Reshaping a minibinder for a Corynebacterium Rossmann-like domain

A glutamate on one of the target's helices faces a cluster of arginines in the starting binder, with acidic neighbors and a hydrophobic patch close by. The target is a putative oxidoreductase/dehydrogenase Rossmann-like domain-containing protein from Corynebacterium, possibly just one domain of it, and the binder has 74 residues. All structures and outcomes here come from computational prediction, and none has been measured.

Target sequence: MGTSPVQRICLIGRDRHVADALARTHHELVGTPAEASVIVISLRGDELLDVLPSLEPLVRPGQVVVHTDPRMGAQVLDPLEVRGALCVALAALGDMWCVSAVDELGTTVGTLLASEMGGVSIVVDDSDRPLIGHVAESLDGARDSYAEALRVLREVTGDEDVASRVVREHLELVARQLGV

Starting binder sequence: MKKRRVNADDFTSAEIWLALRVYAIFLETGDSAEALAVLAEEFAEGGLDPSNFEAFLELVERRLERILRRRRRR

In silico complex, binder last:
């Protein structure tokens, strides 16, 4: 029953879900990219793209660089890959992770990390990441709608148990209607 | 069973991280003999599954080919 070797992970960005997932692992968090074997960038969109030039001179061959923007593939990390980094894209789909990379080694490493971070939901081609981004946005929207319903129900009823029961019953109904 | 697609369940985590180390050595030195020597030493010392050796080399080779292709396009 082997445990994976402890890696030193530098987390860039403050995404709480990503930080919590890394805390599930036995790996050590370190404060600088130079000390890390794995760099996790929990930034999205322009913030993700804007950090890459500053990371480029710091990256060494064999470092793993991960980003967690669900809409983008590992391909966006190309400037770091040219420096020898192994690049992975993860996307949270609930507590589990969608994995994408541009080759088999990247997919293998990404799958290992994702399994330690809560599990692998799906492995997709890097070119399909925009579709995964759409899925993540839809699921986040659904969650936000239920959170708003729960907030209003708590306010109206003054009773957390009743509010929770109403939302739970509706979630169960939706699952039946979707066949899941 | 050997399929055209390699997956994480075919390797231990130690084997996966060794693949990254071998890949890094080749990129830093350009010396495939040095990279292979590290691989052979680590397989012997680490008690890694010898039946995975060829699949492991293939994994490393595919990555190297892709990177070298990308560097030439510049």
């Amino acid at each position: 029953m082997g445990t994976s070797p402890v890696q030193r992970i530098c987390l860039i960005g403050r995404d709480r879900h990503v930080a919590d997932a890394l805390a599930r692992t036995h790996h050590e968090l370190v404060g600088t990219p130079a000390e890390a074997s794995v760099i996790v960038i929990s930034l999205r969109g322009d913030e993700l793209l804007d950090v890459l030039p500053s990371l480029e001179p710091l990256v060494r061959p064999g470092q793993v660089v991960v980003h967690t923007d669900p809409r983008m593939g590992a391909q966006v990390l190309d400037p770091l890959e040219v420096r020898g980094a192994l690049c992975v894209a993860l996307a949270a789909l609930g507590d589990m992770w969608c994995v994408s990379a541009v080759d088999e080694l990247g997919t293998t490493v990404g799958t290992l990390l994702a399994s330690e971070m809560g599990g692998v939901s799906i492995v997709v081609d890097d070119s399909d990441r925009p579709l995964i981004g759409h899925v993540a946005e839809s699921l986040d929207g659904a969650r936000d709608s239920y959170a708003e319903a729960l907030r209003v129900l708590r306010e109206v009823t003054g009773d957390e148990d009743v509010a929770s029961r109403v939302v739970r019953e509706h979630l169960e109904l939706v699952a039946r209607q979707l066949g899941v | 069973m050997k399929k055209r697609r390699v997956n994480a369940d075919d390797f231990t985590s130690a084997e996966i991280w060794l693949a990254l180390r071998v890949y890094a050595i080749f990129l830093e030195t350009g010396d495939s003999a040095e990279a292979l020597a590290v691989l052979a030493e680590e397989f012997a010392e680490g008690g890694l599954d010898p039946s995975n050796f060829e699949a492991f080399l293939e994994l490393v080779e595919r990555r190297l080919e892709r990177i070298l292709r990308r560097r030439r396009r510049r």

That glutamate is target E81. The binder's third helix runs past it and target D78, D103 and E104, while its first helix lies along the hydrophobic patch. Each mutant is made from, and compared with, the incumbent, the best design so far.

What does R63K/I67T do to the starting binder? R63 forms salt bridges with target E81 and D103, hydrogen-bonds to the A85 backbone and lies against L86 and L105, while binder I67 rests on E81. The pair is predicted to boost binding greatly, and this mutant becomes the incumbent. K63 keeps both salt bridges and the leucine contacts, T67 only grazes the target, and binder R66 settles against E81. A slimmer cation and a smaller, more polar neighbor may suit this acidic spot, though neither swap can take the credit alone.

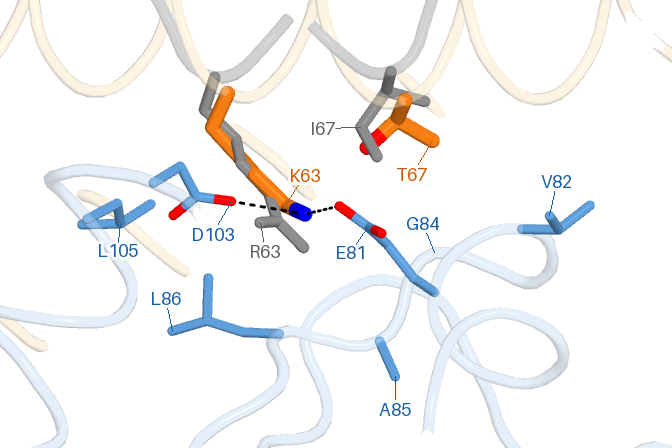
R63K/I67T near target E81, D103 and L105, with old side chains in gray, new ones in orange and target residues in blue. Dashes in these pictures mark polar contacts in a single prediction; the description keeps to bonds found in a majority of the models.

How does V6L/S13Y fare? V6, in the binder's opening loop, touches target E104, and S13, in the first helix, sits against target S4 and L112. Predicted affinity is lower. L6 still meets E104, and Y13 adds target T3 to the serine's partners. The ring may be too bulky beside the target's N-terminus, but the contacts do not explain the loss.

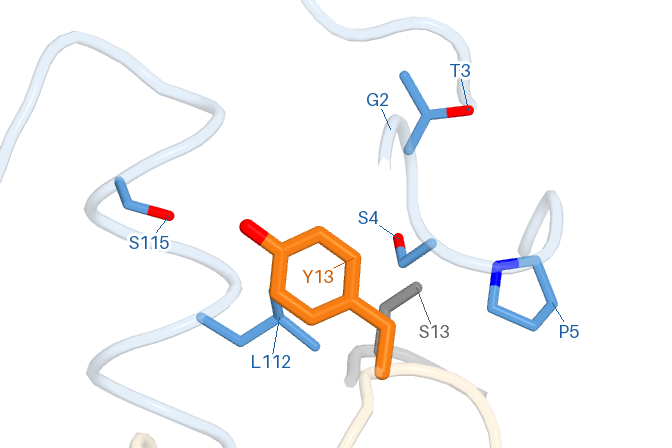
S13Y beside target T3, S4 and L112.

What about A8L/K63N? Loop residue A8 just brushes target T108, while K63 pairs with target E81 and D103. The calculation strongly disfavors this mutant. L8 reaches target M1 and T111, and N63 hydrogen-bonds to D103 and the L105 backbone, but both of the lysine's salt bridges are gone. Binder Y23 also loses its hold on target G84. A short, neutral amide is probably a poor substitute for a cation between carboxylates, although A8L may contribute.

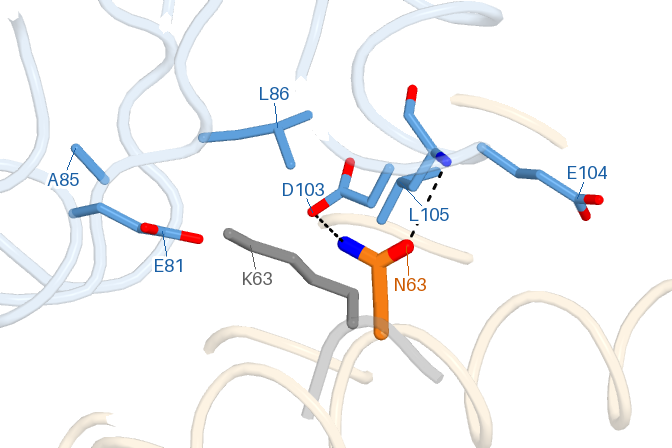
K63N among target E81, D103 and L105.

Does M1L/R70Q change anything? Binder M1 has no lasting contact with the target, whereas R70, on the third helix, forms salt bridges with target D78 and E81. The swaps are predicted to be neutral, so the incumbent stays. L1 is equally detached, and Q70 barely reaches the acids. These salt bridges appear dispensable, perhaps because water competes for them and binder K63 and R66 already attend to E81.

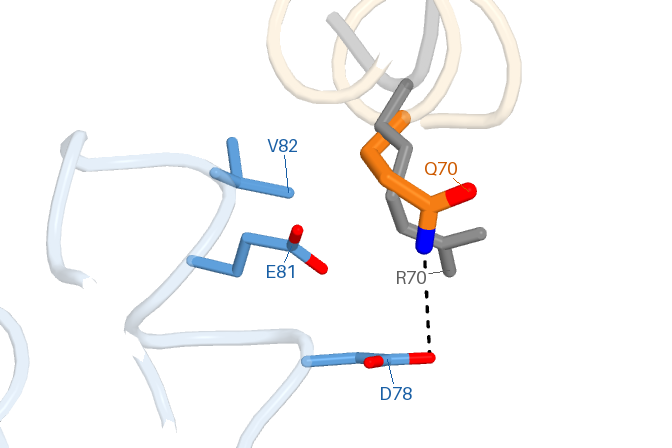
R70Q near target D78, E81 and V82.

What happens with Y23R/R71K? Y23, on the first helix, lies over target G62 and G84 and hydrogen-bonds to the G84 backbone. R71, late in the third helix, bonds to the backbone of target V82. Predicted affinity is much lower. The mutant cannot be placed on the target with confidence, so no new contacts can be read. Glycines leave backbone exposed for a flat ring to cover, and a flexible arginine may do that poorly, but either swap could be responsible.

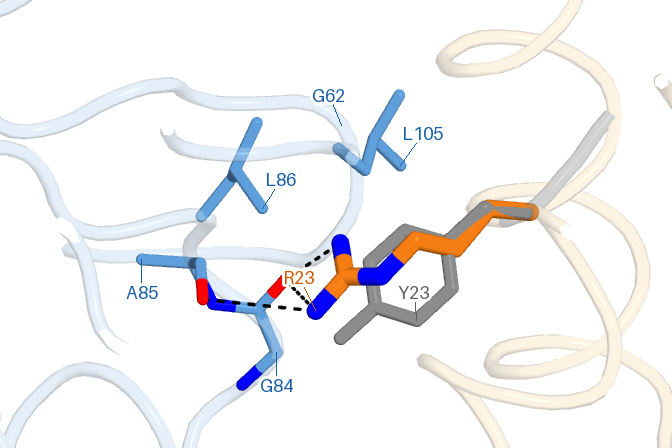
Y23R with target G62, G84, A85 and L86.

And if R71K comes with L27F instead? Binder L27 rests on target P61, and R71 has its bond to the V82 backbone. L27F/R71K is predicted to diminish binding. F27 spreads onto target R83 and G84, K71 hardly touches V82, and binder Y23 loses both its G62 contact and its hydrogen bond to G84. The new ring may crowd the tyrosine, and the lysine's failure to keep the backbone bond could add to the cost.

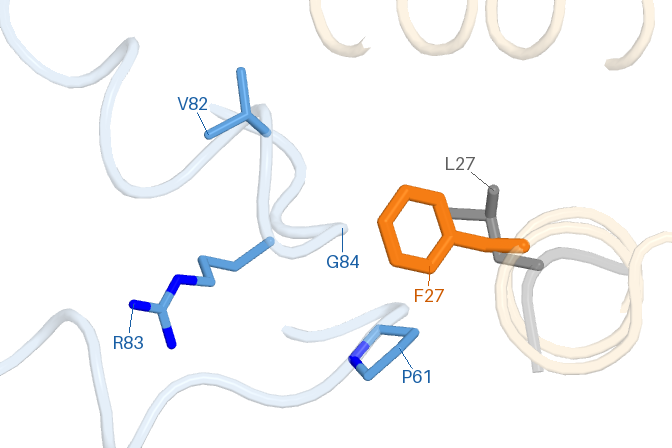
L27F beside target P61, R83 and G84.

How does the opening loop respond to K2N/V6I? K2 has no consistent target partner, and V6 leans on target E104. Predicted affinity is essentially unchanged, and neither swap is kept. N2 stays free and I6 only skims E104, so the extra carbon seems to find little to do here.

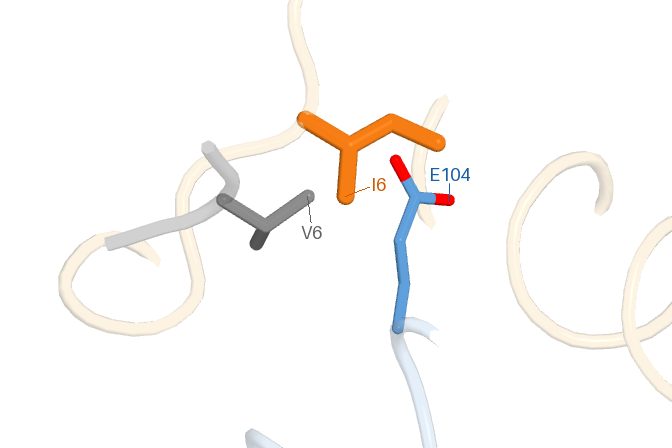
V6I beside target E104, with the old binder laid onto the new pose.

What follows from K63Y/R71H? K63 links target E81 and D103, and R71 bonds to the target's V82 backbone. The combination is predicted to be highly deleterious. No reliable binding pose emerges. Both swaps trade a long cation for a largely uncharged ring, and the loss of charge at position 63 is a plausible cause, as with asparagine, though R71H is not excluded.

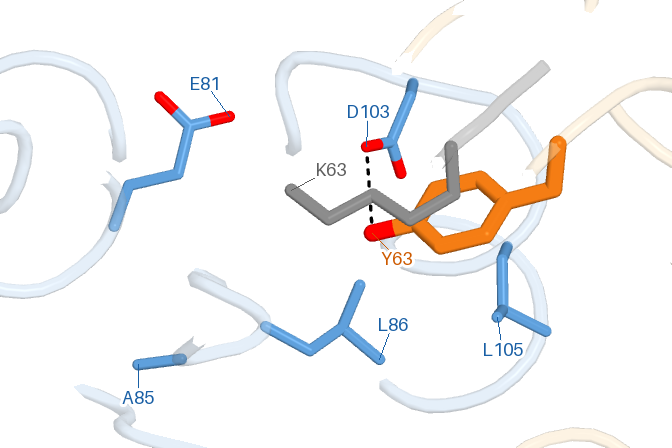
K63Y with target E81, L86, D103 and L105.

Where does A19Y/R70A lead? A19, in the first helix, makes only glancing contact with target L105, while R70 pairs with target D78 and E81. Predicted affinity falls steeply. Neither new residue holds a steady contact, binder K63 leaves L105, and binder R66 loses its salt bridge to D103. Since glutamine at position 70 is tolerated, suspicion falls more on the bulky Y19 disturbing its neighbors, although alanine need not behave like glutamine.

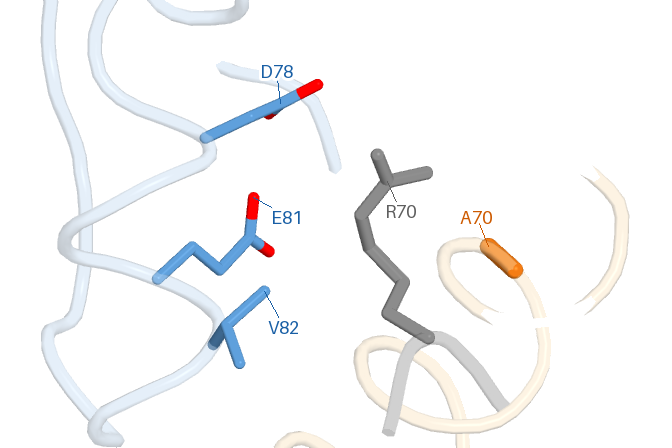
R70A near target D78, E81 and V82.

What does Y23R do alongside A14L? Binder A14 sits against target P5, and Y23 covers target G62 and G84. This mutant is heavily disfavored by the calculation. L14 scarcely meets P5, and R23 hydrogen-bonds to the G84 and A85 backbones without covering the glycines. Binder S13 also parts from target S4, and binder W17 from target L112. Both mutants with Y23R suffer badly, suggesting that hydrogen bonds cannot replace the ring, though the swap is never tested alone.

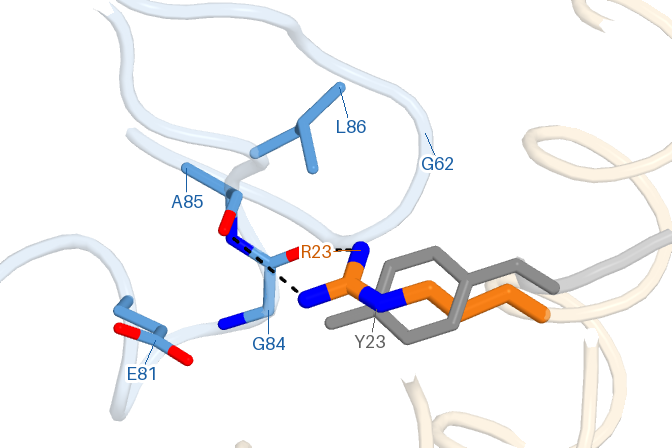
Y23R near target G62, G84 and A85.

What is the effect of F11L/R62Q? Loop residue F11 makes no steady target contact, and R62, on the third helix, forms a salt bridge with target E104. The pair is predicted to be beneficial, and both swaps join the incumbent. L11 remains off the interface, while Q62 lies against E104 and hydrogen-bonds to its backbone. That bond may position the helix better than an exposed salt bridge does, but F11L could also help indirectly.

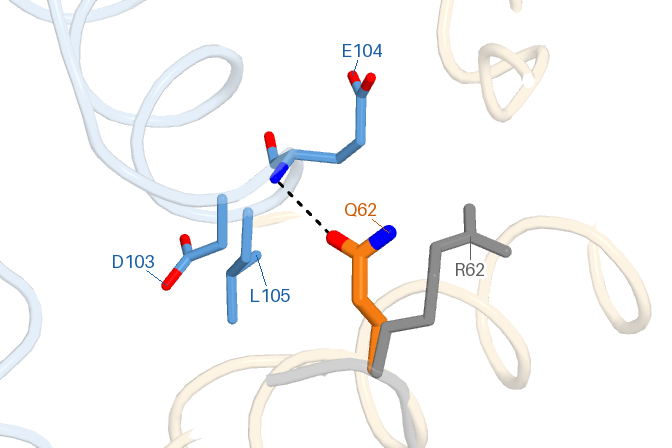
R62Q beside target D103, E104 and L105.

How does M1N/W17T compare? Binder M1 is away from the interface, while W17, on the first helix, nestles among target P5, Q7, V38, V64, V109 and L112. Predicted affinity is lower. N1 finds no partner, and T17 retains only P5. The likely reason is that threonine is far too small to fill the mostly hydrophobic hollow that the indole occupies.

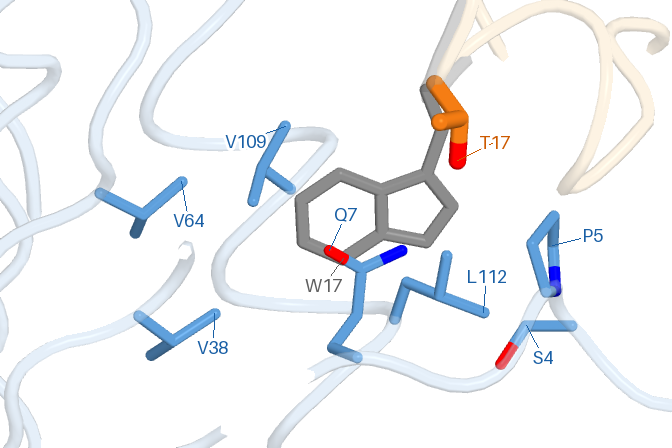
W17T among target P5, Q7, V38, V64, V109 and L112.

What comes of K2H/L20F? K2 has no steady partner, and L20, about a turn along from W17, touches target G62 and L86. The swaps are predicted to be deleterious. H2 stays unengaged and F20 additionally reaches target Q63, V64 and L105. However, binder W17 loses target V38 and L112, and binder Y23 loses G62. The larger ring seems to win its contacts at its neighbors' expense.

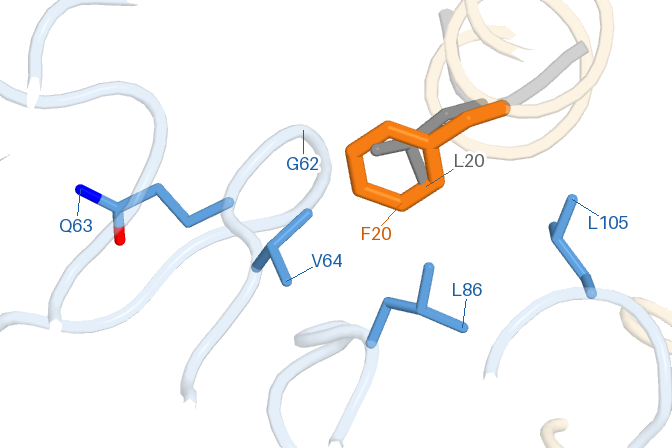
L20F against target G62, Q63, V64, L86 and L105.

What does L59E/Q62M do on the third helix? L59 lies on target E104 and L105, and Q62 bonds to the E104 backbone. The mutant is predicted to diminish binding sharply. E59 hydrogen-bonds to the L105 backbone but gives up the leucine's packing, and M62 touches E104 without a hydrogen bond. A carboxylate beside target D103 and E104 is probably repelled, and methionine cannot stand in for the amide, so both swaps may hurt.

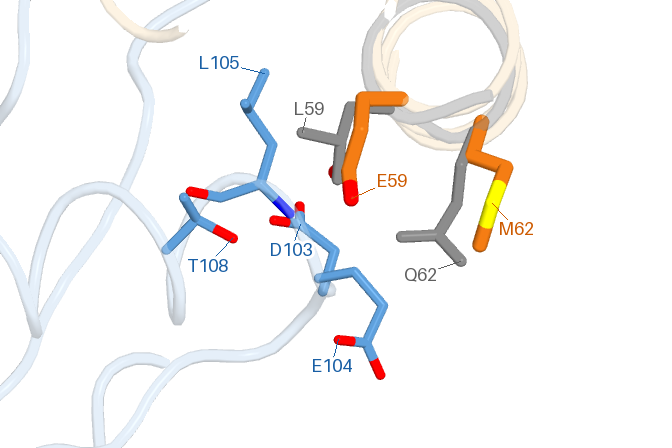
L59E/Q62M near target D103, E104, L105 and T108.

And L20F paired with K63L? L20 contacts target G62 and L86, while K63 bridges target E81 and D103 and lies along L86 and L105. Predicted affinity is far lower. The modelled pose is too uncertain to assign contacts. The drop exceeds that of K2H/L20F, which points to the missing charge: leucine can mimic the lysine's hydrocarbon stem but offers the acids nothing.

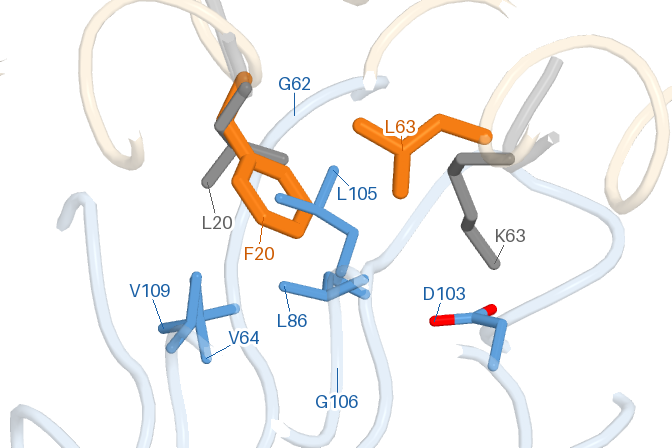
L20F/K63L near target V64, L86, D103 and L105, with the mutant laid onto the earlier design's pose.

What does K3Y/V6I bring to the opening loop? K3 barely reaches target E104, and V6 rests against it. The calculation favors this mutant, which becomes the incumbent. Y3 lies across target V102, D103 and E104 and hydrogen-bonds to T107. The backbone of I6 bonds to E104, and binder R5 gains a salt bridge to the same residue. Because K2N/V6I is neutral, the tyrosine is the likelier contributor, perhaps by pinning down the loop, though the swaps may cooperate.

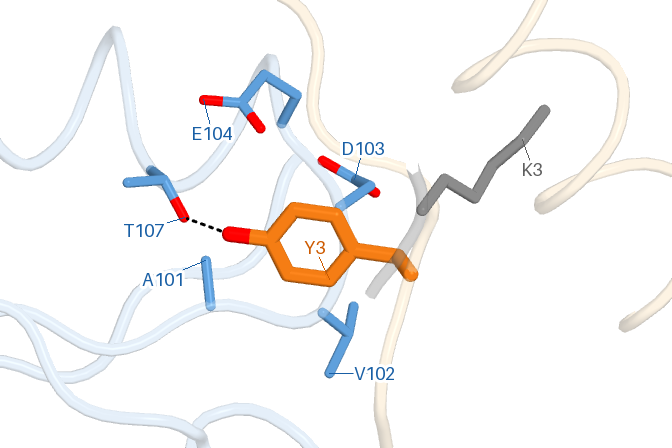
K3Y against target V102, D103, E104 and T107.

The best design overall carries K3Y/V6I/F11L/R62Q/R63K/I67T. Its predicted affinity is much higher than the starting binder's, and its interface is modelled with confidence.

Final binder sequence: MKYRRINADDLTSAEIWLALRVYAIFLETGDSAEALAVLAEEFAEGGLDPSNFEAFLELVEQKLERTLRRRRRR

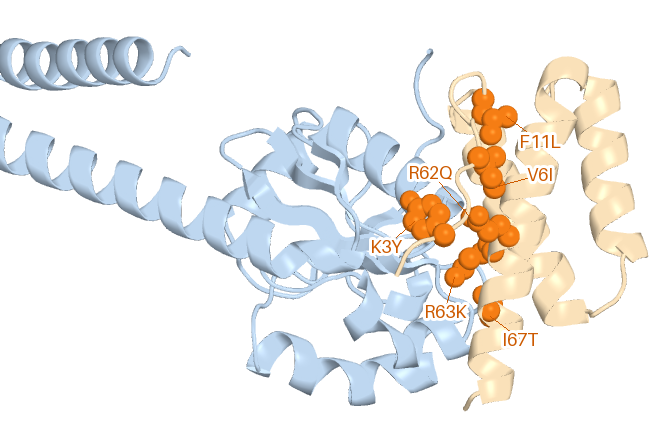
The whole final complex, with the target in pale blue, the binder in pale orange and side chains that differ from the start as orange spheres.

So what does this target want from a binder? With the caution that every swap is tested in a pair, the predictions favor a cation at binder position 63, lysine in the best design, between target E81 and D103. On the first helix they favor a large aromatic at 17 for the hydrophobic hollow, leucine at 20, and tyrosine at 23 over the target's glycines. Around target E104 they favor a hydrophobic residue at 59, glutamine at 62 and tyrosine at 3. Threonine suits position 67, and arginine is best kept at 71, while the charge at 70 appears optional.

The predictions disfavor mutants that remove the charge at 63, shrink 17, put arginine at 23 or an acid at 59, or add bulky rings at 13, 19, 20 or 27. Extra contacts seem to offer little when they displace the ones already there.